The target is a galectin from Lupinus, possibly a single domain of it.

Target sequence: MAADEQVQVAVFAQTNLDTRIAFNTPLDITASAFKRDFERVHFTCLPNIGEIQVNGLMVKQKSCFYYLPDSLPLKYAFPGTRSTWFIHVEVRHLKNPCTSTKRK

Starting minibinder sequence: NILNEFFEDIKKIEFEEDFELDANDEIDGTFYDPENGTGIALIERDGKYYLVFQTEDGIKAKRISEKAAEAVMKFFEKQFEEEQ

Predicted structure:
Amino acid sequence: MAADEQVQVAVFAQTNLDTRIAFNTPLDITASAFKRDFERVHFTCLPNIGEIQVNGLMVKQKSCFYYLPDSLPLKYAFPGTRSTWFIHVEVRHLKNPCTSTKRK
Amino acid sequence: NILNEFFEDIKKIEFEEDFELDANDEIDGTFYDPENGTGIALIERDGKYYLVFQTEDGIKAKRISEKAAEAVMKFFEKQFEEEQ
């Protein structure tokens, strides 16, 4: 039995497709795990856009965007007392065999 | 956290309307509810704001106040100005 109620943080994400998604994520999540969760969340919330792949996660600090490495626990990219994270997500449409993966 | 408060607040809204999405509707933002595995969209139509979600009985909407809708939209927008 998992406690779904472990410490969670509100995330507000905006993508380069101008989509905006708000959702809760575990405080201890790594950037790589977040990417996988975001792909699933984005498709669930916006199925008409189709599946996407996350290429990068960025935070804005002092007018500059910084990519986050995959192994980084996301909490280290934000002030330690923040209950809300704001993140930019770079995505691209996933190639789908039934649409445009014809190269064969 | 603020999303937990949001999810608790929308449970208190008891009106549900059948809602027909229009392909031209503007989706201002979305919310993912991991407990139910569903998405909730914020839509503006005719100066009114709705939270729209998919259920087993079809697409349903709960009307929300302009204040609530604007708070969410400003929150998204504010972050992208930020942090000089």
């Amino acid at each position: 039995m998992a406690a779904d109620e472990q410490v969670q943080v509100a995330v507000f994400a905006q993508t380069n497709l101008d989509t905006r998604i708000a959702f809760n994520t575990p405080l201890d999540i790594t950037a790589s795990a977040f990417k996988r969760d975001f792909e699933r969340v984005h498709f669930t919330c916006l199925p008409n856009i189709g599946e996407i792949q996350v290429n990068g996660l960025m935070v804005k600090q002092k007018s500059c965007f910084y990519y986050l490495p995959d192994s980084l626990p996301l909490k280290y990219a934000f002030p330690g007392t923040r209950s809300t994270w704001f993140i930019h997500v770079e995505v691209r449409h996933l190639k789908n065999p039934c649409t445009s993966t014809k190269r064969k | 956290n603020i999303l937990n408060e949001f999810f608790e607040d929308i449970k208190k809204i008891e009106f549900e309307e059948d809602f027909e999405l229009d392909a031209n509707d503007e989706i201002d933002g979305t919310f993912y509810d991991p407990e139910n595995g569903t998405g909730i969209a914020l839509i503006e139509r005719d100066g009114k704001y709705y939270l729209v979600f998919q259920t087993e009985d079809g697409i349903k909407a709960k009307r929300i106040s302009e204040k609530a809708a604007e708070a969410v939209m400003k929150f998204f927008e504010k972050q992208f100005e930020e942090e000089q």

All structures and binding outcomes here are computed, not measured.

## Variant 1

Binder G39, in strand 2, grazes target T44 and C45, while binder E83, in helix 2, grazes target K60. What do G39→I and E83→N together do to predicted affinity?

Result: They raise it, and this variant becomes the incumbent, the design that later mutations build on. I39 rests against target T44 and C45, while N83 has no stable contact. Binder T30 gains target I21 but loses L46 and one hydrogen bond to R20's backbone, and binder F80 loses target H88. Filling space beside the target helix probably helps, though neither mutation is tested alone.

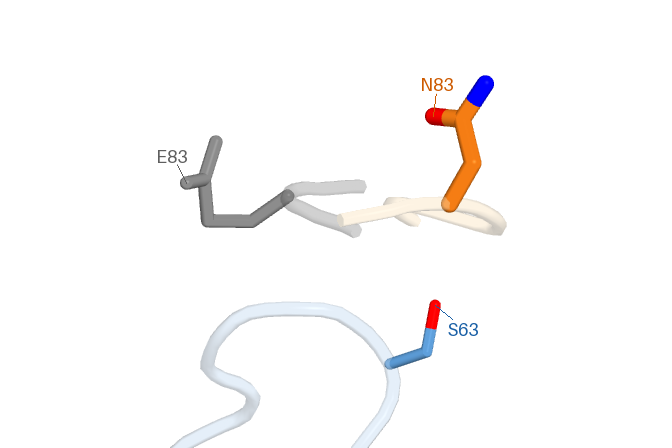
E83→N near target S63, with the old side chain gray, the new one orange and the target blue. These views use one predicted model apiece and draw its polar contacts as dashes; a bond that most other predictions lack is treated as absent in the text.

## Variant 2

Binder D28, in strand 1, hydrogen-bonds through its backbone to target R20. Should D28→L go into the affinity-maturation round?

Result: Yes; it is predicted to boost binding and joins the incumbent. L28 keeps the backbone bond, and binder F80 regains target H88. Leucine itself adds no contact, so the gain has no clear explanation.

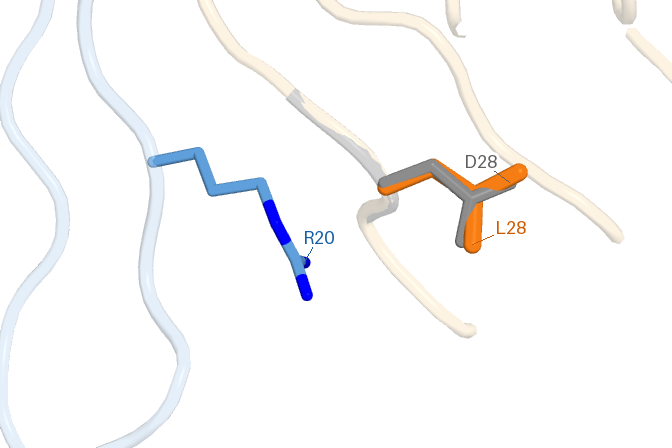
D28→L beside target R20.

## Variant 3

Binder F80, in helix 2, lies against target Q14, F86 and H88. Is F80→E beneficial, detrimental or neutral?

Result: Strongly detrimental in the prediction, so the incumbent stands. No reliable binding arrangement emerges. In this background, the binder apparently cannot afford to trade that aromatic packing for a charged side chain.

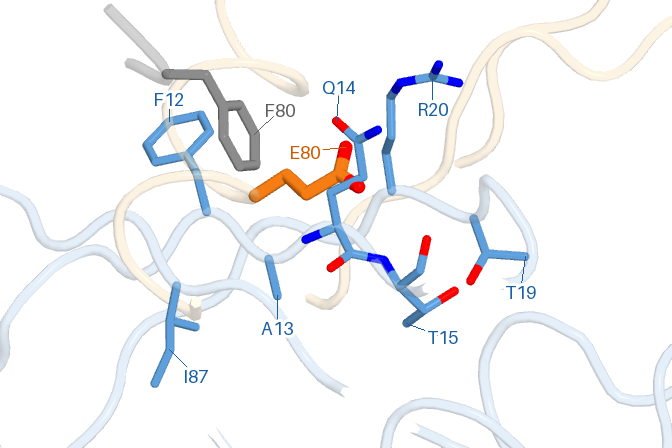
F80→E with target F12, Q14 and R20.

## Variant 4

Binder L3, in helix 1, nestles against target A10, A22 and F23. Is the L3→V variant better, worse or tied?

Result: Far worse, as modelled, and it is dropped. The binder cannot be placed with confidence. Valine is also hydrophobic, but it is shorter and less suited to a helix, so it may fail to reach the two small alanines.

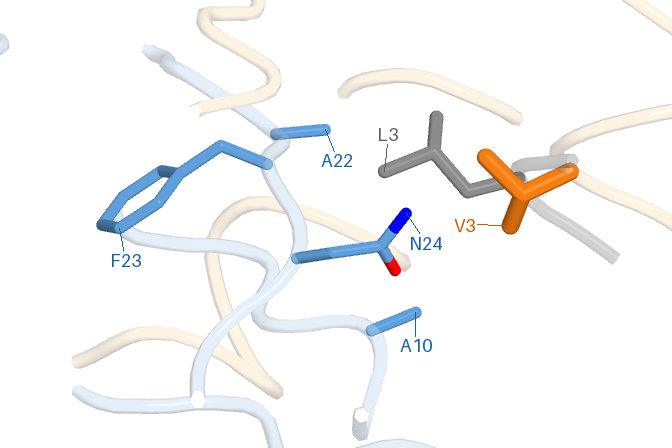
L3→V with target A10, A22, F23 and N24.

## Variant 5

In helix 2, binder Q79 touches target F12, and binder F80 touches target Q14, F86 and H88. Are Q79→F and F80→H together harmful or helpful to the complex?

Result: Very harmful, by prediction, and neither is kept. No dependable complex is found. The smaller, more polar histidine may give up packing that a neighboring phenylalanine cannot replace, but either mutation could be responsible.

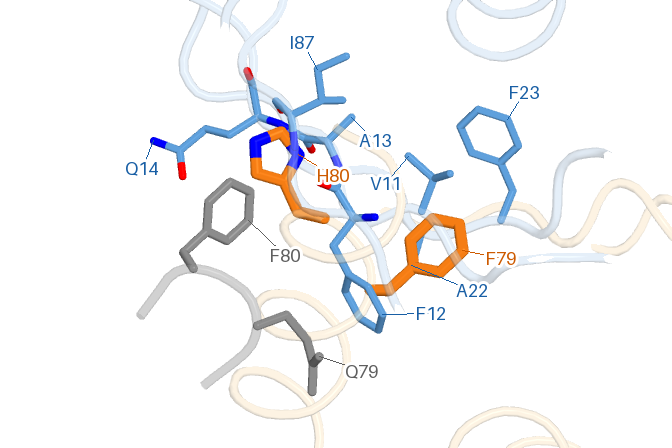
Q79→F and F80→H with target F12, A13 and Q14.

## Variant 6

Binder E81, in helix 2, makes no lasting contact with the target. Does E81→W reduce predicted binding?

Result: Yes, sharply, so E81 stays. The binder's position becomes uncertain, which the contacts do not explain. One possibility is that a large hydrophobic ring is a poor substitute for a charge that favors water.

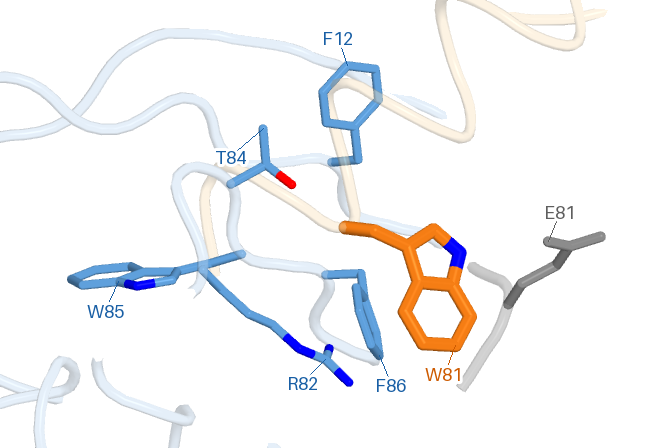
E81→W with target R82, T84, W85 and F86.

## Variant 7

Binder G29, in strand 1, only brushes target R20, while binder F80 still meets target Q14, F86 and H88. What do G29→I and F80→E do to computed affinity?

Result: They raise it, and both enter the incumbent. I29 lies along target R20, and E80 touches target F86 and hydrogen-bonds to H88. Binder F76 exchanges target I21 and A22 for F86, and binder N83 gains a hydrogen bond to the backbone of target F86.

Only G29→I separates this design from variant 3, so it accounts for the rescue. Isoleucine favors strands and can cover the nonpolar stem of an arginine, which may steady the binder enough for E80 to find its partner. Whether E80 outperforms F80 once I29 is present remains untested.

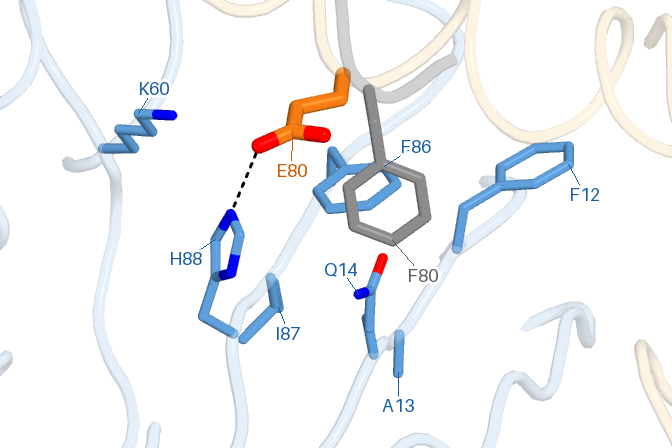
F80→E with target Q14, F86 and H88.

## Variant 8

Binder N36, in a loop, and I43, in strand 2, have no consistent target contacts. Should N36→E and I43→V go forward?

Result: Optional; predicted binding is about the same, and the incumbent is retained without them. Neither new side chain engages the target, which probably explains the tolerance.

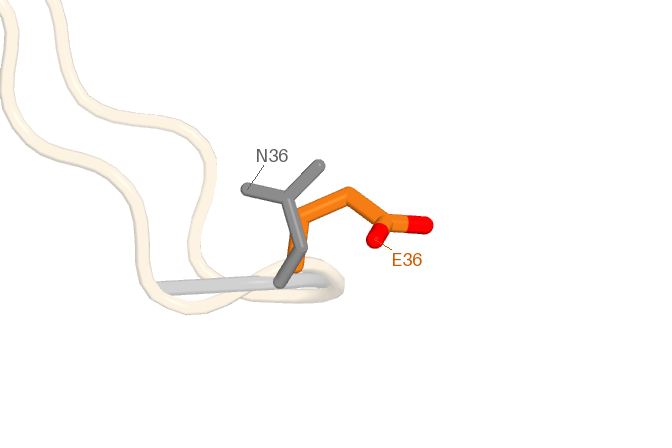
N36→E, with no target residue close enough to draw.

## Variant 9

Binder L3 sits against target A10, A22 and F23, and the backbone of binder E82, in helix 2, hydrogen-bonds to target R82. Which label fits L3→Y with E82→K: beneficial, detrimental or neutral?

Result: Detrimental, by a wide predicted margin, and both are discarded. No convincing docked structure results. Tyrosine may be too bulky where valine seemed too short, suggesting a site sized for leucine. However, lysine also brings positive charge near target R82, so the blame cannot be assigned.

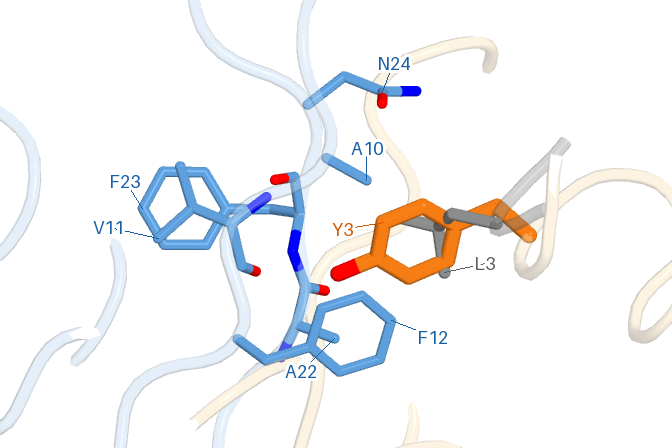
L3→Y with target A10, F12, A22 and F23.

## Variant 10

Binder F76, in helix 2, contacts target F12, R20 and F86, while binder E82 makes its backbone bond to target R82. Is the variant with F76→W and E82→A better, worse or tied?

Result: Roughly a predicted tie, leaving the incumbent in place. W76 keeps those contacts, adds target A13, Q14, I21 and A22, and hydrogen-bonds to Q14. A82 preserves the backbone bond, but binder E80 loses its hydrogen bond to target H88. That loss may offset the larger ring's wider reach.

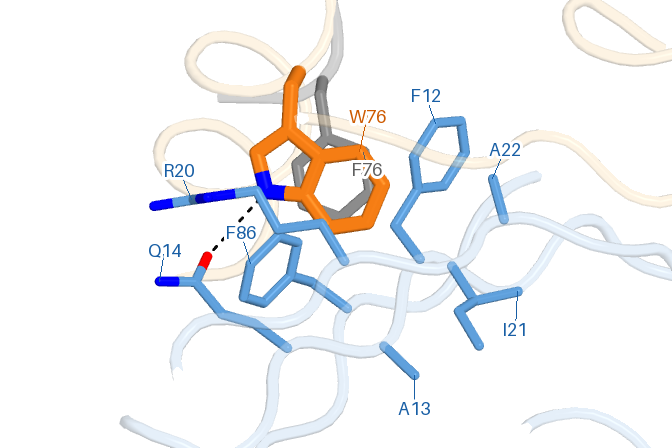
F76→W with target F12, Q14, R20 and F86.

## Variant 11

Binder P34, in a loop, skims target N24, and binder F76 presses against target F12, R20 and F86. Do P34→R and F76→E harm or help the complex?

Result: They are predicted to harm it greatly and are left behind. The modelled placement is unreliable. Putting a carboxylate against two phenylalanines is a likely cost, even with target R20 nearby, though losing proline's rigidity could also matter.

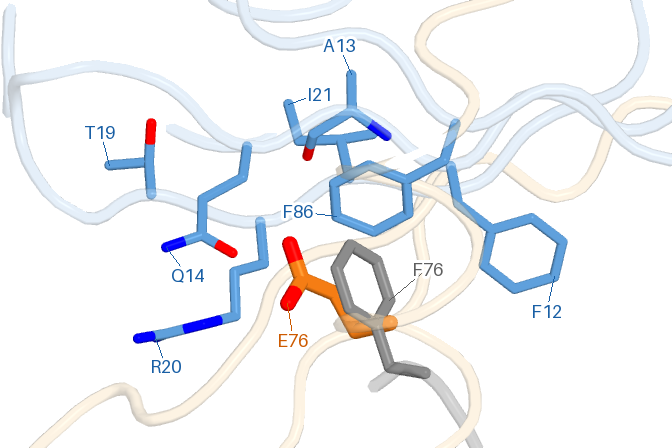
F76→E with target F12, R20 and F86.

## Variant 12

Binder F76 has the same target partners, F12, R20 and F86. Does F76→H alone reduce modelled binding?

Result: Yes, severely, and F76 remains. No well-defined complex is predicted. Histidine keeps a flat ring but is smaller and more polar, so this position seems to need a broad hydrophobic face.

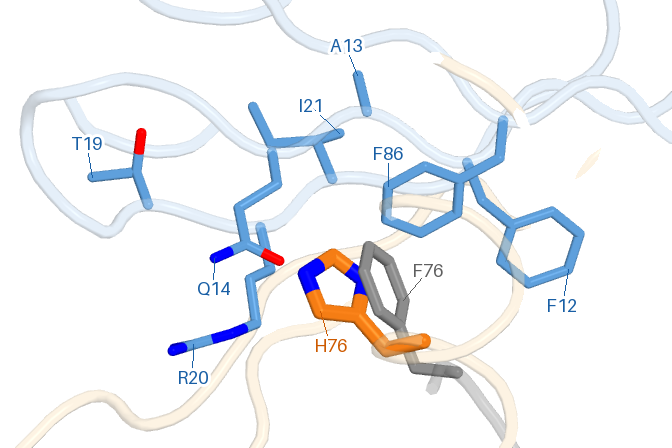
F76→H with target F12, R20 and F86.

## Variant 13

Binder I29 and F76 both lean on target R20, with F76 also reaching target F12 and F86. What do I29→W and F76→W do to expected affinity?

Result: They lower it greatly, so the incumbent holds. The binder shifts, and neither tryptophan keeps a stable target contact. The hydrogen bonds from binder L28 to target R20 and from binder E80 to target H88 disappear. Since W76 is tolerated in variant 10, the likely problem is W29, or crowding between two large rings around one arginine.

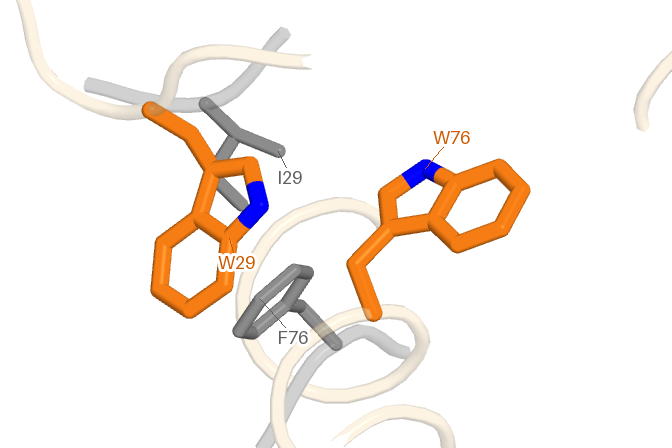
I29→W and F76→W, with no target residue close enough to draw.

## Variant 14

In strand 1, binder T30 pairs backbone to backbone with target R20 and A22 and touches I21 and C45. Binder F31 covers target A22. Should T30→I and F31→H go into the next round?

Result: No; they are predicted to undermine binding badly, leaving no trustworthy arrangement. Backbone bonds need no particular side chain, but altered packing around them may disturb the strand pairing. The effects of losing threonine's hydroxyl and phenylalanine's hydrophobic ring cannot be separated here.

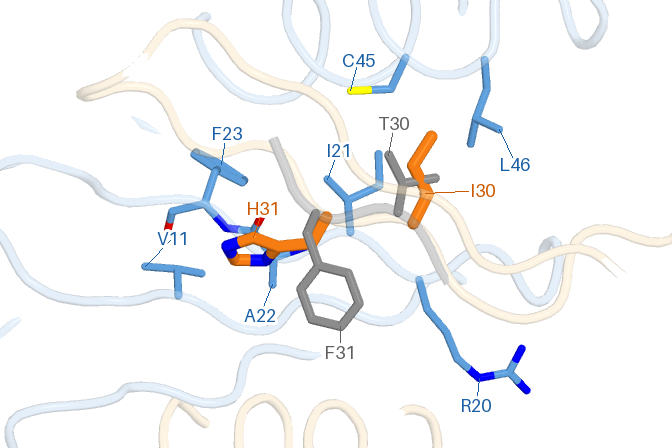
T30→I and F31→H with target R20, I21, A22 and C45.

## Variant 15

Binder Q84, at the C-terminus, rests on target K60. Is Q84→S beneficial, detrimental or neutral?

Result: About neutral in the prediction, and the incumbent keeps Q84. The shorter serine scarcely reaches target K60, suggesting that this contact contributes little.

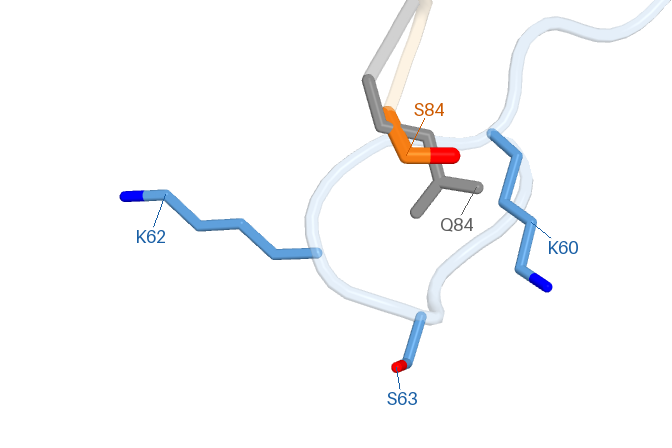
Q84→S with target K60, K62 and S63.

## Variant 16

Binder E80 touches target F86 and hydrogen-bonds to H88. Binder N83 now lies against target F78, W85 and F86, with hydrogen bonds to R82 and the F86 backbone. Is the variant with E80→Y and N83→E better, worse or tied?

Result: Worse, as computed, and neither mutation is adopted. Y80 contacts target F86 and H88 without the hydrogen bond, while E83 only grazes target K60 and R82. Asparagine's amide can donate hydrogen bonds, unlike glutamate's carboxylate, so losing its network is a plausible cause, although position 80 may contribute.

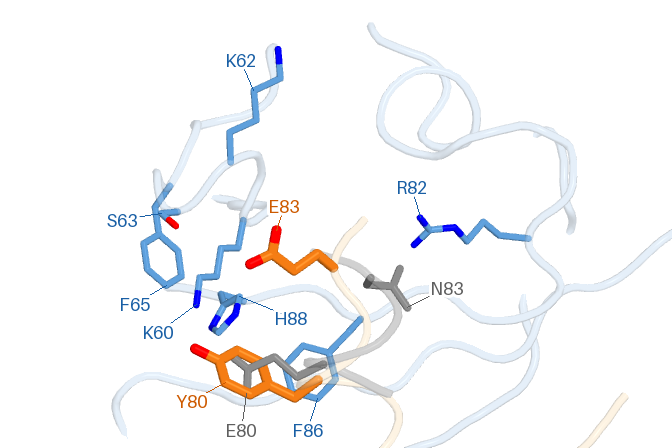
E80→Y and N83→E with target K60, R82, F86 and H88.

## The best design and its lessons

The overall best is variant 7, carrying D28→L, G29→I, G39→I, F80→E and E83→N. It is predicted to bind far better than the starting design, and its interface is modelled with confidence.

Final sequence: NILNEFFEDIKKIEFEEDFELDANDEILITFYDPENGTIIALIERDGKYYLVFQTEDGIKAKRISEKAAEAVMKFFEKQEEENQ

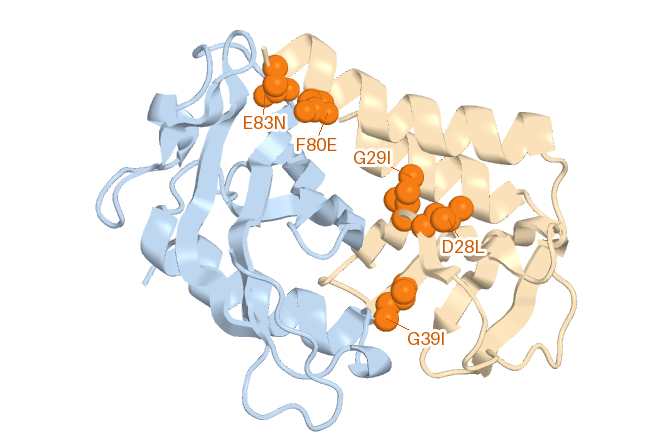
The final complex, with the target pale blue, the binder pale orange and side chains that differ from the start as orange spheres.

The predictions favor a binder strand that pairs with the backbone of target R20 and A22, here through binder T30 and Y32, with F31 between them. They also favor hydrophobic side chains in place of nearby glycines: binder I29 against target R20, and probably binder I39 alongside Y32 against target T44 and C45.

On the binder's helices, they favor leucine at position 3, facing target A10, A22 and F23, and a large hydrophobic ring at 76, facing target F12, R20 and F86. Phenylalanine suffices there, and tryptophan shows no clear advantage. With I29 present, polar binder E80 and N83 suit the region around target R82, F86 and H88. Binder positions 36, 43 and 84 tolerate the substitutions tried.

The predictions argue against shortening binder L3, making position 76 polar, placing tryptophan at 81 or at both 29 and 76, combining T30→I with F31→H, and giving up F80 without the support of I29.